Interviewer: The target is the flagellar basal body rod protein FlgB from Acidobacteriota: MMENPNLRRLERYLDLAAARQTIVASNLANVDTPGYRTRDLDFNAELRRAETHLTSDAARPVVREVEGLTERPDGNNVSLERESMLLAQTQLQFRLGVQLLRAELRRVQLAITEGRG

The starting minibinder is: SEMESRDKAEIAGLKKLYAEKKSLLAKNTSKKKSAKIKSDIANIEALIRIFKLVVDFAKMFADQ

This is the structural model for those sequences.
């Protein structure tokens, strides 16, 4: 049982960033696949959903086809520019989360070694 | 990478602390101290889980 809300929030944040990175990587891997449809998740909406509901049993994030993208004659709508930007964005989001995780680690280590309780 | 090595070192340190806290719990007769030790164990378990997620995901970055 995870009682530390900061760790629970960080785990969800990192999990969502990792999930989005995997989706974006799959989109990029299929830039030349006929009929392929770009998929994504709404990172902030998924994070808010996990924080505003009392259940800690977060379902897998909702992954949807992206609307409004230019479609090629073969049906593929992957945008290299969009997906490349998202790849960089999710990498930065993940690195920030890791920095916050390391700060929380030091806080927990201090509390444990101080033994105040 | 150096970041991956650092995170793996954190996991190793956390596993050591986990073992120490489990041993303390088994030897302890105080209900107050037992509750604190259990809380420490829960935080350590969560940290190990999250750092493992980080290490696994960082391997995907290294292959880019």
């Amino acid at each position: 049982m995870m009682e530390n809300p900061n760790l629970r929030r960080l785990e969800r944040y990192l999990d969502l960033a990792a999930a989005r990175q995997t989706i974006v990587a799959s989109n990029l891997a299929n830039v030349d696949t006929p009929g392929y449809r770009t998929r994504d998740l709404d990172f902030n909406a998924e994070l808010r959903r996990a924080e505003t509901h009392l259940t800690s049993d977060a379902a897998r994030p909702v992954v949807r086809e992206v609307e409004g993208l230019t479609e090629r004659p073969d049906g593929n709508n992957v945008s290299l520019e969009r997906e490349s930007m998202l790849l960089a964005q999710t990498q930065l989001q993940f690195r920030l989360g890791v920095q916050l995780l390391r700060a929380e680690l030091r806080r927990v280590q201090l509390a444990i070694t101080e033994g105040r309780g | 990478s150096e970041m991956e090595s650092r995170d793996k070192a954190e996991i190793a340190g956390l596993k050591k602390l986990y073992a120490e806290k489990k041993s303390l719990l088994a030897k302890n007769t105080s209900k107050k101290k037992s509750a604190k030790i259990k809380s420490d164990i829960a935080n350590i378990e969560a940290l190990i889980r999250i750092f493992k997620l980080v290490v696994d995901f960082a391997k995907m970055f290294a292959d880019q």

Designer: Every structure and outcome here comes from comparing computed models, and none is measured.

Interviewer: What does mutating aspartate 7 to leucine, in the binder's first helix, do?

Designer: The variant is predicted to bind worse than its parent, the starting design. Asp7 forms a salt bridge with target Arg102, whereas leucine only grazes target Val98. Binder Arg6 also loses contact with Arg102, and binder Val54 with Val98. These wider losses may matter more than the salt bridge itself.

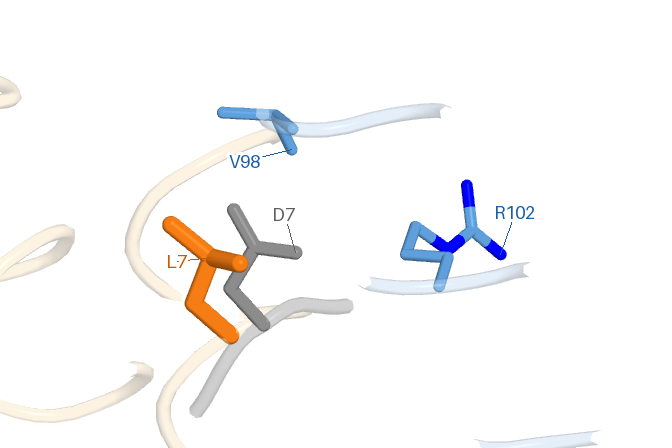
Aspartate 7 (gray) to leucine (orange), with target Val98 and Arg102 in blue. Dashes in these pictures mark polar contacts in a single prediction; the text goes by what most predictions agree on, which may be fewer bonds.

Interviewer: And asparagine 43 to leucine, in the second helix?

Designer: It scores below the parent. Asn43 lightly brushes target Asn4, Leu7 and Val108, while leucine presses against Asn4 and Val108. Closer contact brings no benefit, perhaps because this partly polar spot suits a small polar side chain.

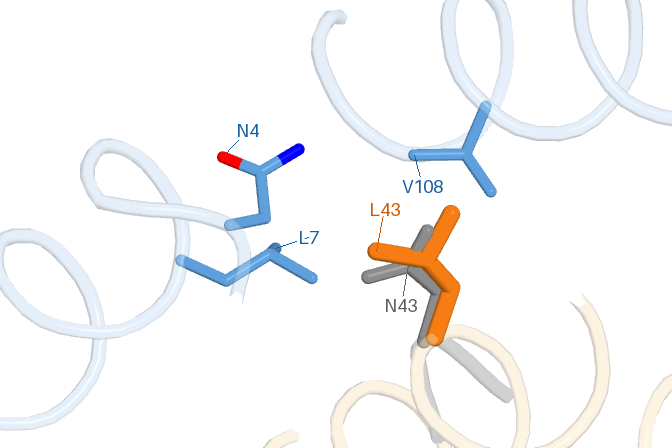
Asparagine 43 to leucine, with target Asn4, Leu7 and Val108.

Interviewer: What about phenylalanine 57 to glycine, further along that helix?

Designer: Predicted binding is about the same. The ring lies against target Ala18, Gln21 and Phe94, and glycine keeps only a faint touch on Phe94. The contacts don't explain why losing so much costs so little.

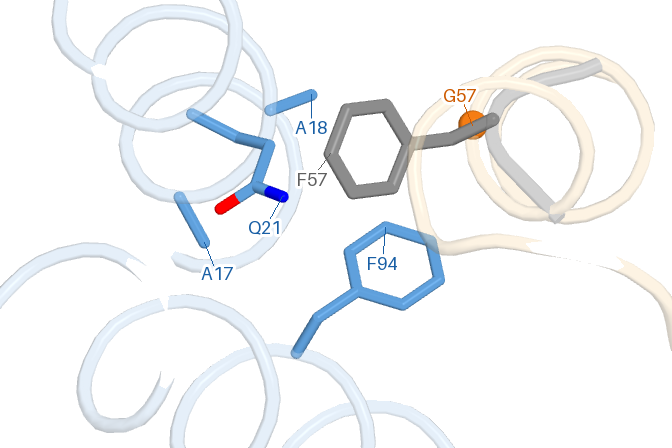
Phenylalanine 57 to glycine, with target Ala18, Gln21 and Phe94.

Interviewer: How does alanine 46 to isoleucine fare?

Designer: It is strongly disfavored by the calculation. Ala46, midway along the second helix, rests on target Met2, but isoleucine meets target Leu7 instead. Leu7 gains binder Asn43 as a neighbor and loses binder Ile50, while binder Phe51 loses target Arg102. The bulkier, branched side chain may disturb the surrounding fit.

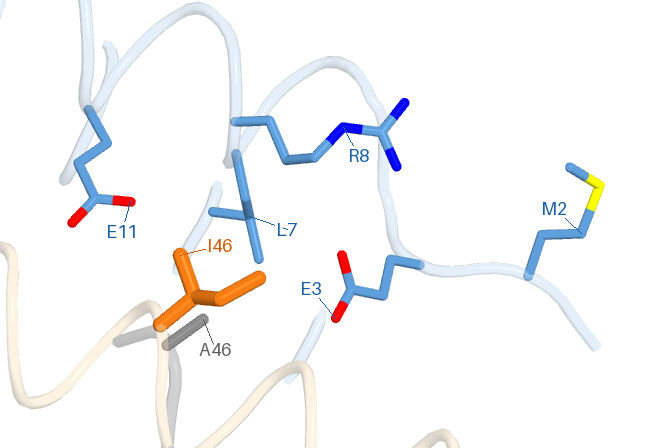
Alanine 46 to isoleucine, with target Met2, Leu7 and Glu11.

Interviewer: A helical turn away, what about arginine 49 to asparagine?

Designer: That is predicted to impair binding greatly. Arg49 lies along target Glu11 and forms a salt bridge with it. Asparagine, shorter and uncharged, makes no lasting contact, which suggests that reach, positive charge or both matter here.

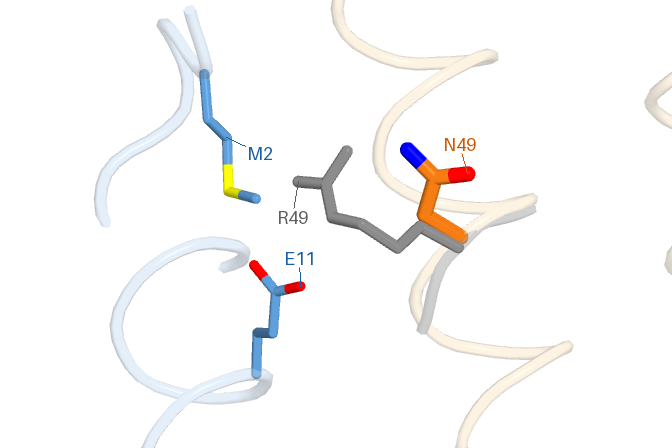
Arginine 49 to asparagine, with target Met2 and Glu11.

Interviewer: What happens with phenylalanine 61 to proline?

Designer: The variant scores about level with the parent. Phe61 contacts target Gln21 and Phe94, and proline has no consistent partner. Proline usually disrupts helices, but may be tolerated this near the end of the second one.

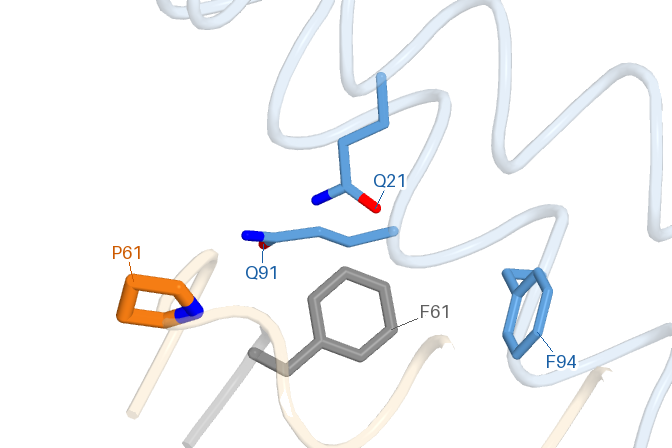
Phenylalanine 61 to proline, with target Gln21, Gln91 and Phe94.

Interviewer: And leucine 53 to isoleucine, in the same helix?

Designer: The calculation has no real preference, so the parent stays. Leucine touches target Leu14 and Asp15, and isoleucine keeps only Leu14. Binder Asn43 and Ala46 pick up target Leu7, while binder Phe51 loses target Arg102, so the changes may offset one another.

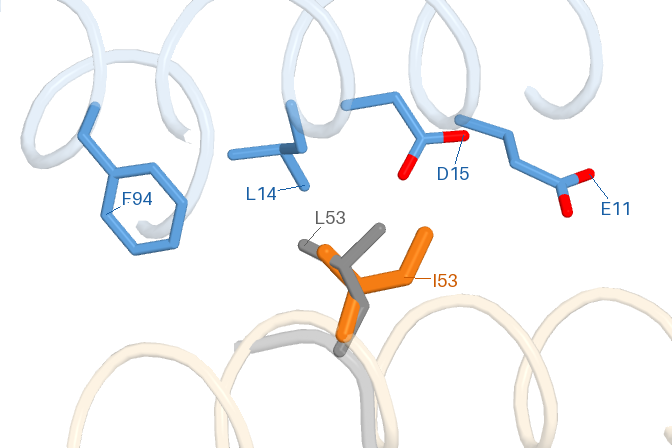
Leucine 53 to isoleucine, with target Glu11, Leu14, Asp15 and Phe94.

Interviewer: Back at position 43, how does asparagine to phenylalanine do?

Designer: It underperforms in silico by a wide margin. Asparagine sits lightly by target Asn4, Leu7 and Val108, but with phenylalanine the binder cannot be placed reliably, so its contacts are unknown. Together with the leucine variant, this suggests that hydrophobic bulk is unwelcome here.

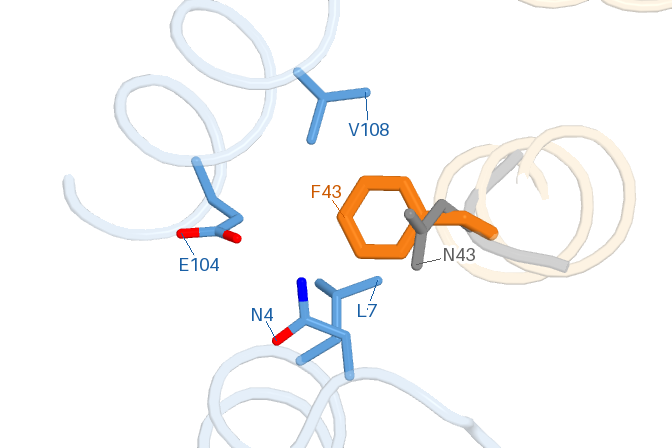
Asparagine 43 to phenylalanine, with target Asn4, Leu7, Glu104 and Val108.

Interviewer: What about lysine 21 to glutamine, in the binder's first helix?

Designer: It is predicted to bind better and becomes the parent. Both side chains only skim target Ile112. Elsewhere, binder Asn43 settles against target Val108, and binder Phe51 loses target Arg102. Removing a positive charge near target Arg116 might ease repulsion, though the direct contacts don't explain the gain.

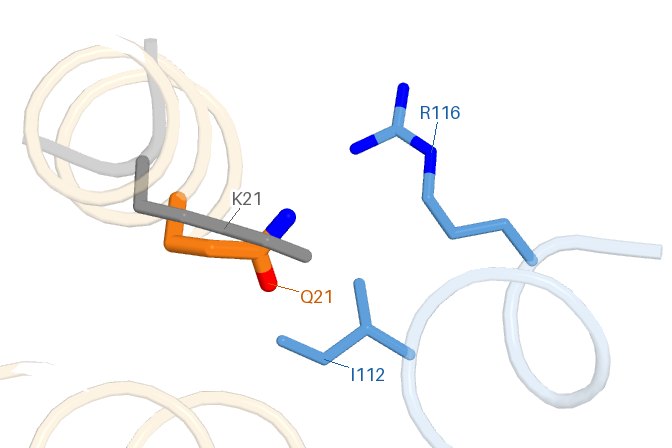
Lysine 21 to glutamine, with target Ile112 and Arg116.

Interviewer: On that parent, what does lysine 36 to phenylalanine do?

Designer: The variant scores far below it. Lys36, in the second helix, hydrogen-bonds to the backbone of target Ala111. With phenylalanine, the binder sits differently and the ring meets target Met85, Leu86 and Gln89. The ring cannot supply that hydrogen bond, which may help hold the original arrangement.

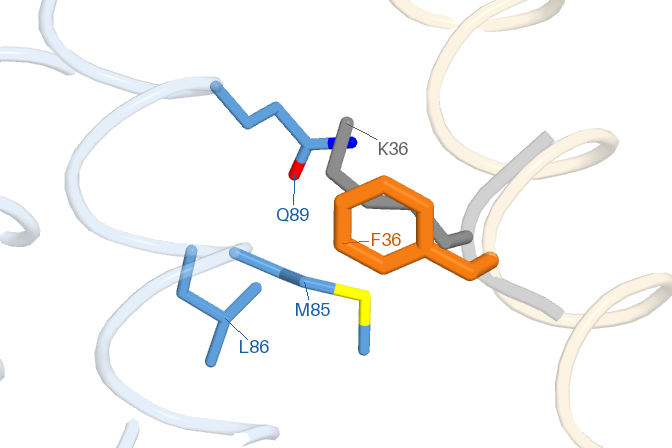
Lysine 36 to phenylalanine, with the old binder overlaid on the new pose and target Met85, Leu86 and Gln89.

Interviewer: How about phenylalanine 61 to valine?

Designer: This mutation is favored by the calculation and is carried forward. In the parent, Phe61 touches target Gln21, Gln91 and Phe94. Valine keeps only Gln91, but binder Leu53 gains contact with Phe94, and binder Phe57 with target Gln21 and Gln91. A smaller side chain may let its neighbors settle while, unlike proline, keeping a contact of its own.

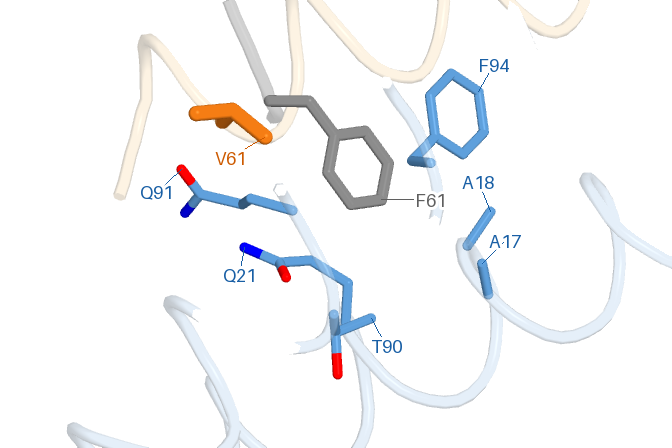
Phenylalanine 61 to valine, with target Gln21, Gln91 and Phe94.

Interviewer: And aspartate 7 to glycine?

Designer: It outperforms the parent in silico and replaces it. The salt bridge to target Arg102 goes, leaving only a slight touch. However, binder Glu10 shifts from target Leu105 to Arg102, and binder Met3 gains target Phe94 and Arg95. Leucine also removes the bridge, yet scores below its own parent, so glycine's small size may be what lets the first helix nestle closer.

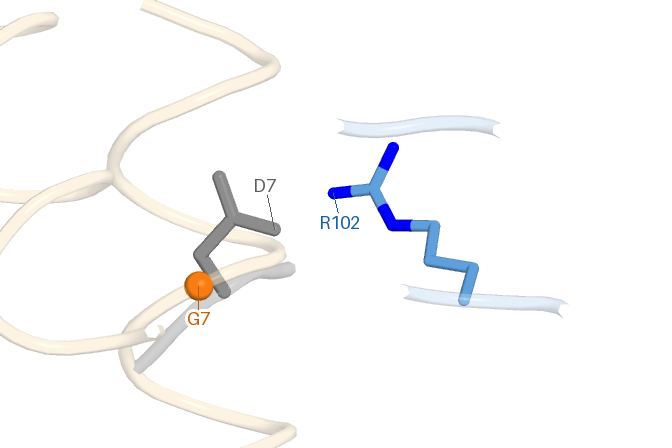
Aspartate 7 to glycine, with target Arg102.

Interviewer: What does leucine 53 to isoleucine do in this background?

Designer: Predicted binding again hardly moves, and leucine stays. Isoleucine keeps target Leu14 and Phe94 and gives up Asp15, suggesting that either side chain can serve the hydrophobic partners.

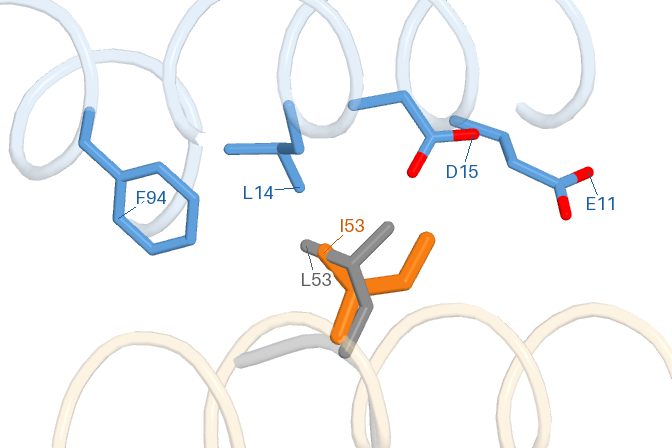
Leucine 53 to isoleucine, with target Leu14, Asp15 and Phe94.

Interviewer: What about aspartate 63 to alanine, at the tip of the second helix?

Designer: It scores on a par with the parent and is not kept. Neither residue engages the target consistently, which probably explains the indifference, although binder Ala46 gains contact with target Met2.

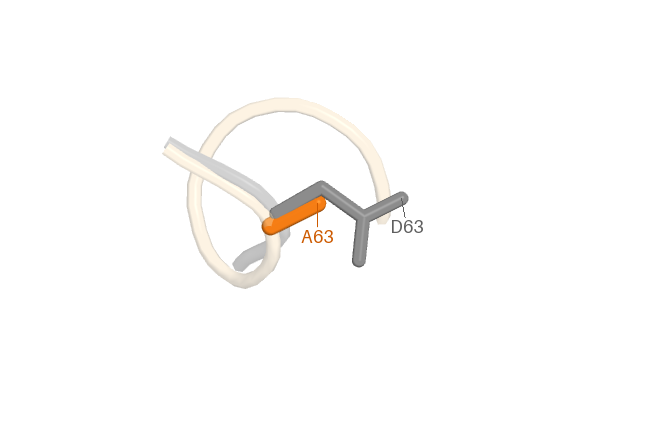
Aspartate 63 to alanine, with no target residue near enough to draw.

Interviewer: And asparagine 43 to aspartate?

Designer: The calculation neither favors nor disfavors it, so asparagine remains. Both residues rest against target Leu7 and Val108. Aspartate is polar and nearly the same shape, consistent with size and polarity mattering more here than charge.

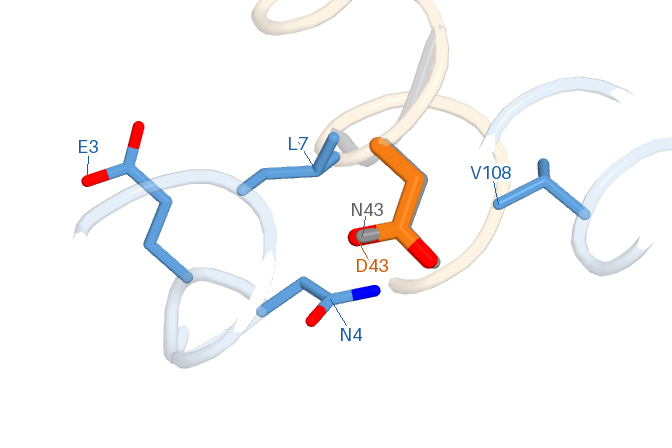
Asparagine 43 to aspartate, with target Glu3, Asn4, Leu7 and Val108.

Interviewer: How does phenylalanine 57 to tyrosine fare?

Designer: It is predicted to bind about as well as the parent, which is retained. Tyrosine keeps target Ala18, Gln21 and Phe94, but both it and binder Val61 lose target Gln91. As with glycine, the position appears tolerant.

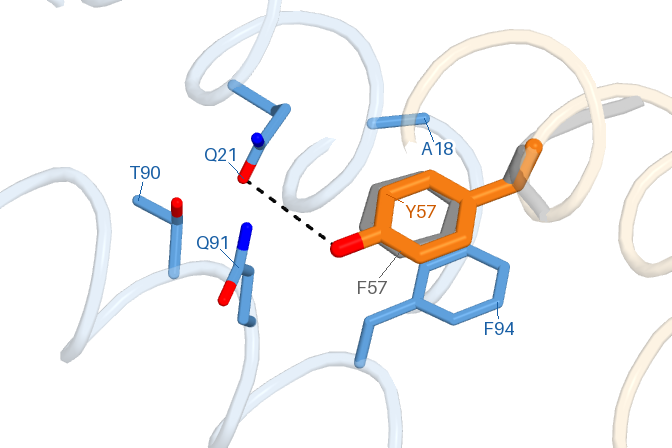
Phenylalanine 57 to tyrosine, with target Ala18, Gln21, Gln91 and Phe94.

Interviewer: Which design comes out best overall?

Designer: The one combining lysine 21 to glutamine, phenylalanine 61 to valine and aspartate 7 to glycine, which is predicted to bind far better than the start. Its sequence is: SEMESRGKAEIAGLKKLYAEQKSLLAKNTSKKKSAKIKSDIANIEALIRIFKLVVDFAKMVADQ

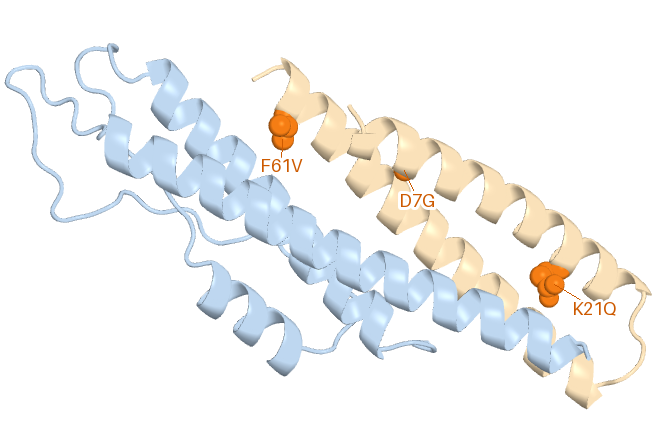
The final complex, with the target pale blue, the binder pale orange and side chains that differ from the start as orange spheres.

Interviewer: So what does this target want from a binder?

Designer: The confidently modelled interface has a hydrophobic core. Binder Leu47, Ile50, Phe51, Leu53 and Val54 cover target Leu7, Leu14, Phe94, Val98, Leu101, Leu105 and Val108, while binder Leu17 and Ile44 meet target Ile112. Of these binder positions only 53 is varied, so the case for the others rests on contacts alone.

Around that core, the predictions favor arginine at binder position 49 to pair with target Glu11, and lysine at 36 to reach the backbone of target Ala111. They also favor compact binder residues: glycine at 7, asparagine or aspartate at 43, alanine at 46 and valine at 61. Glutamine is preferred to lysine at 21, while 57 and 63 tolerate the substitutions tried. The predictions disfavor giving up the polar anchors at 36 and 49, or adding hydrophobic bulk at 7, 43 or 46.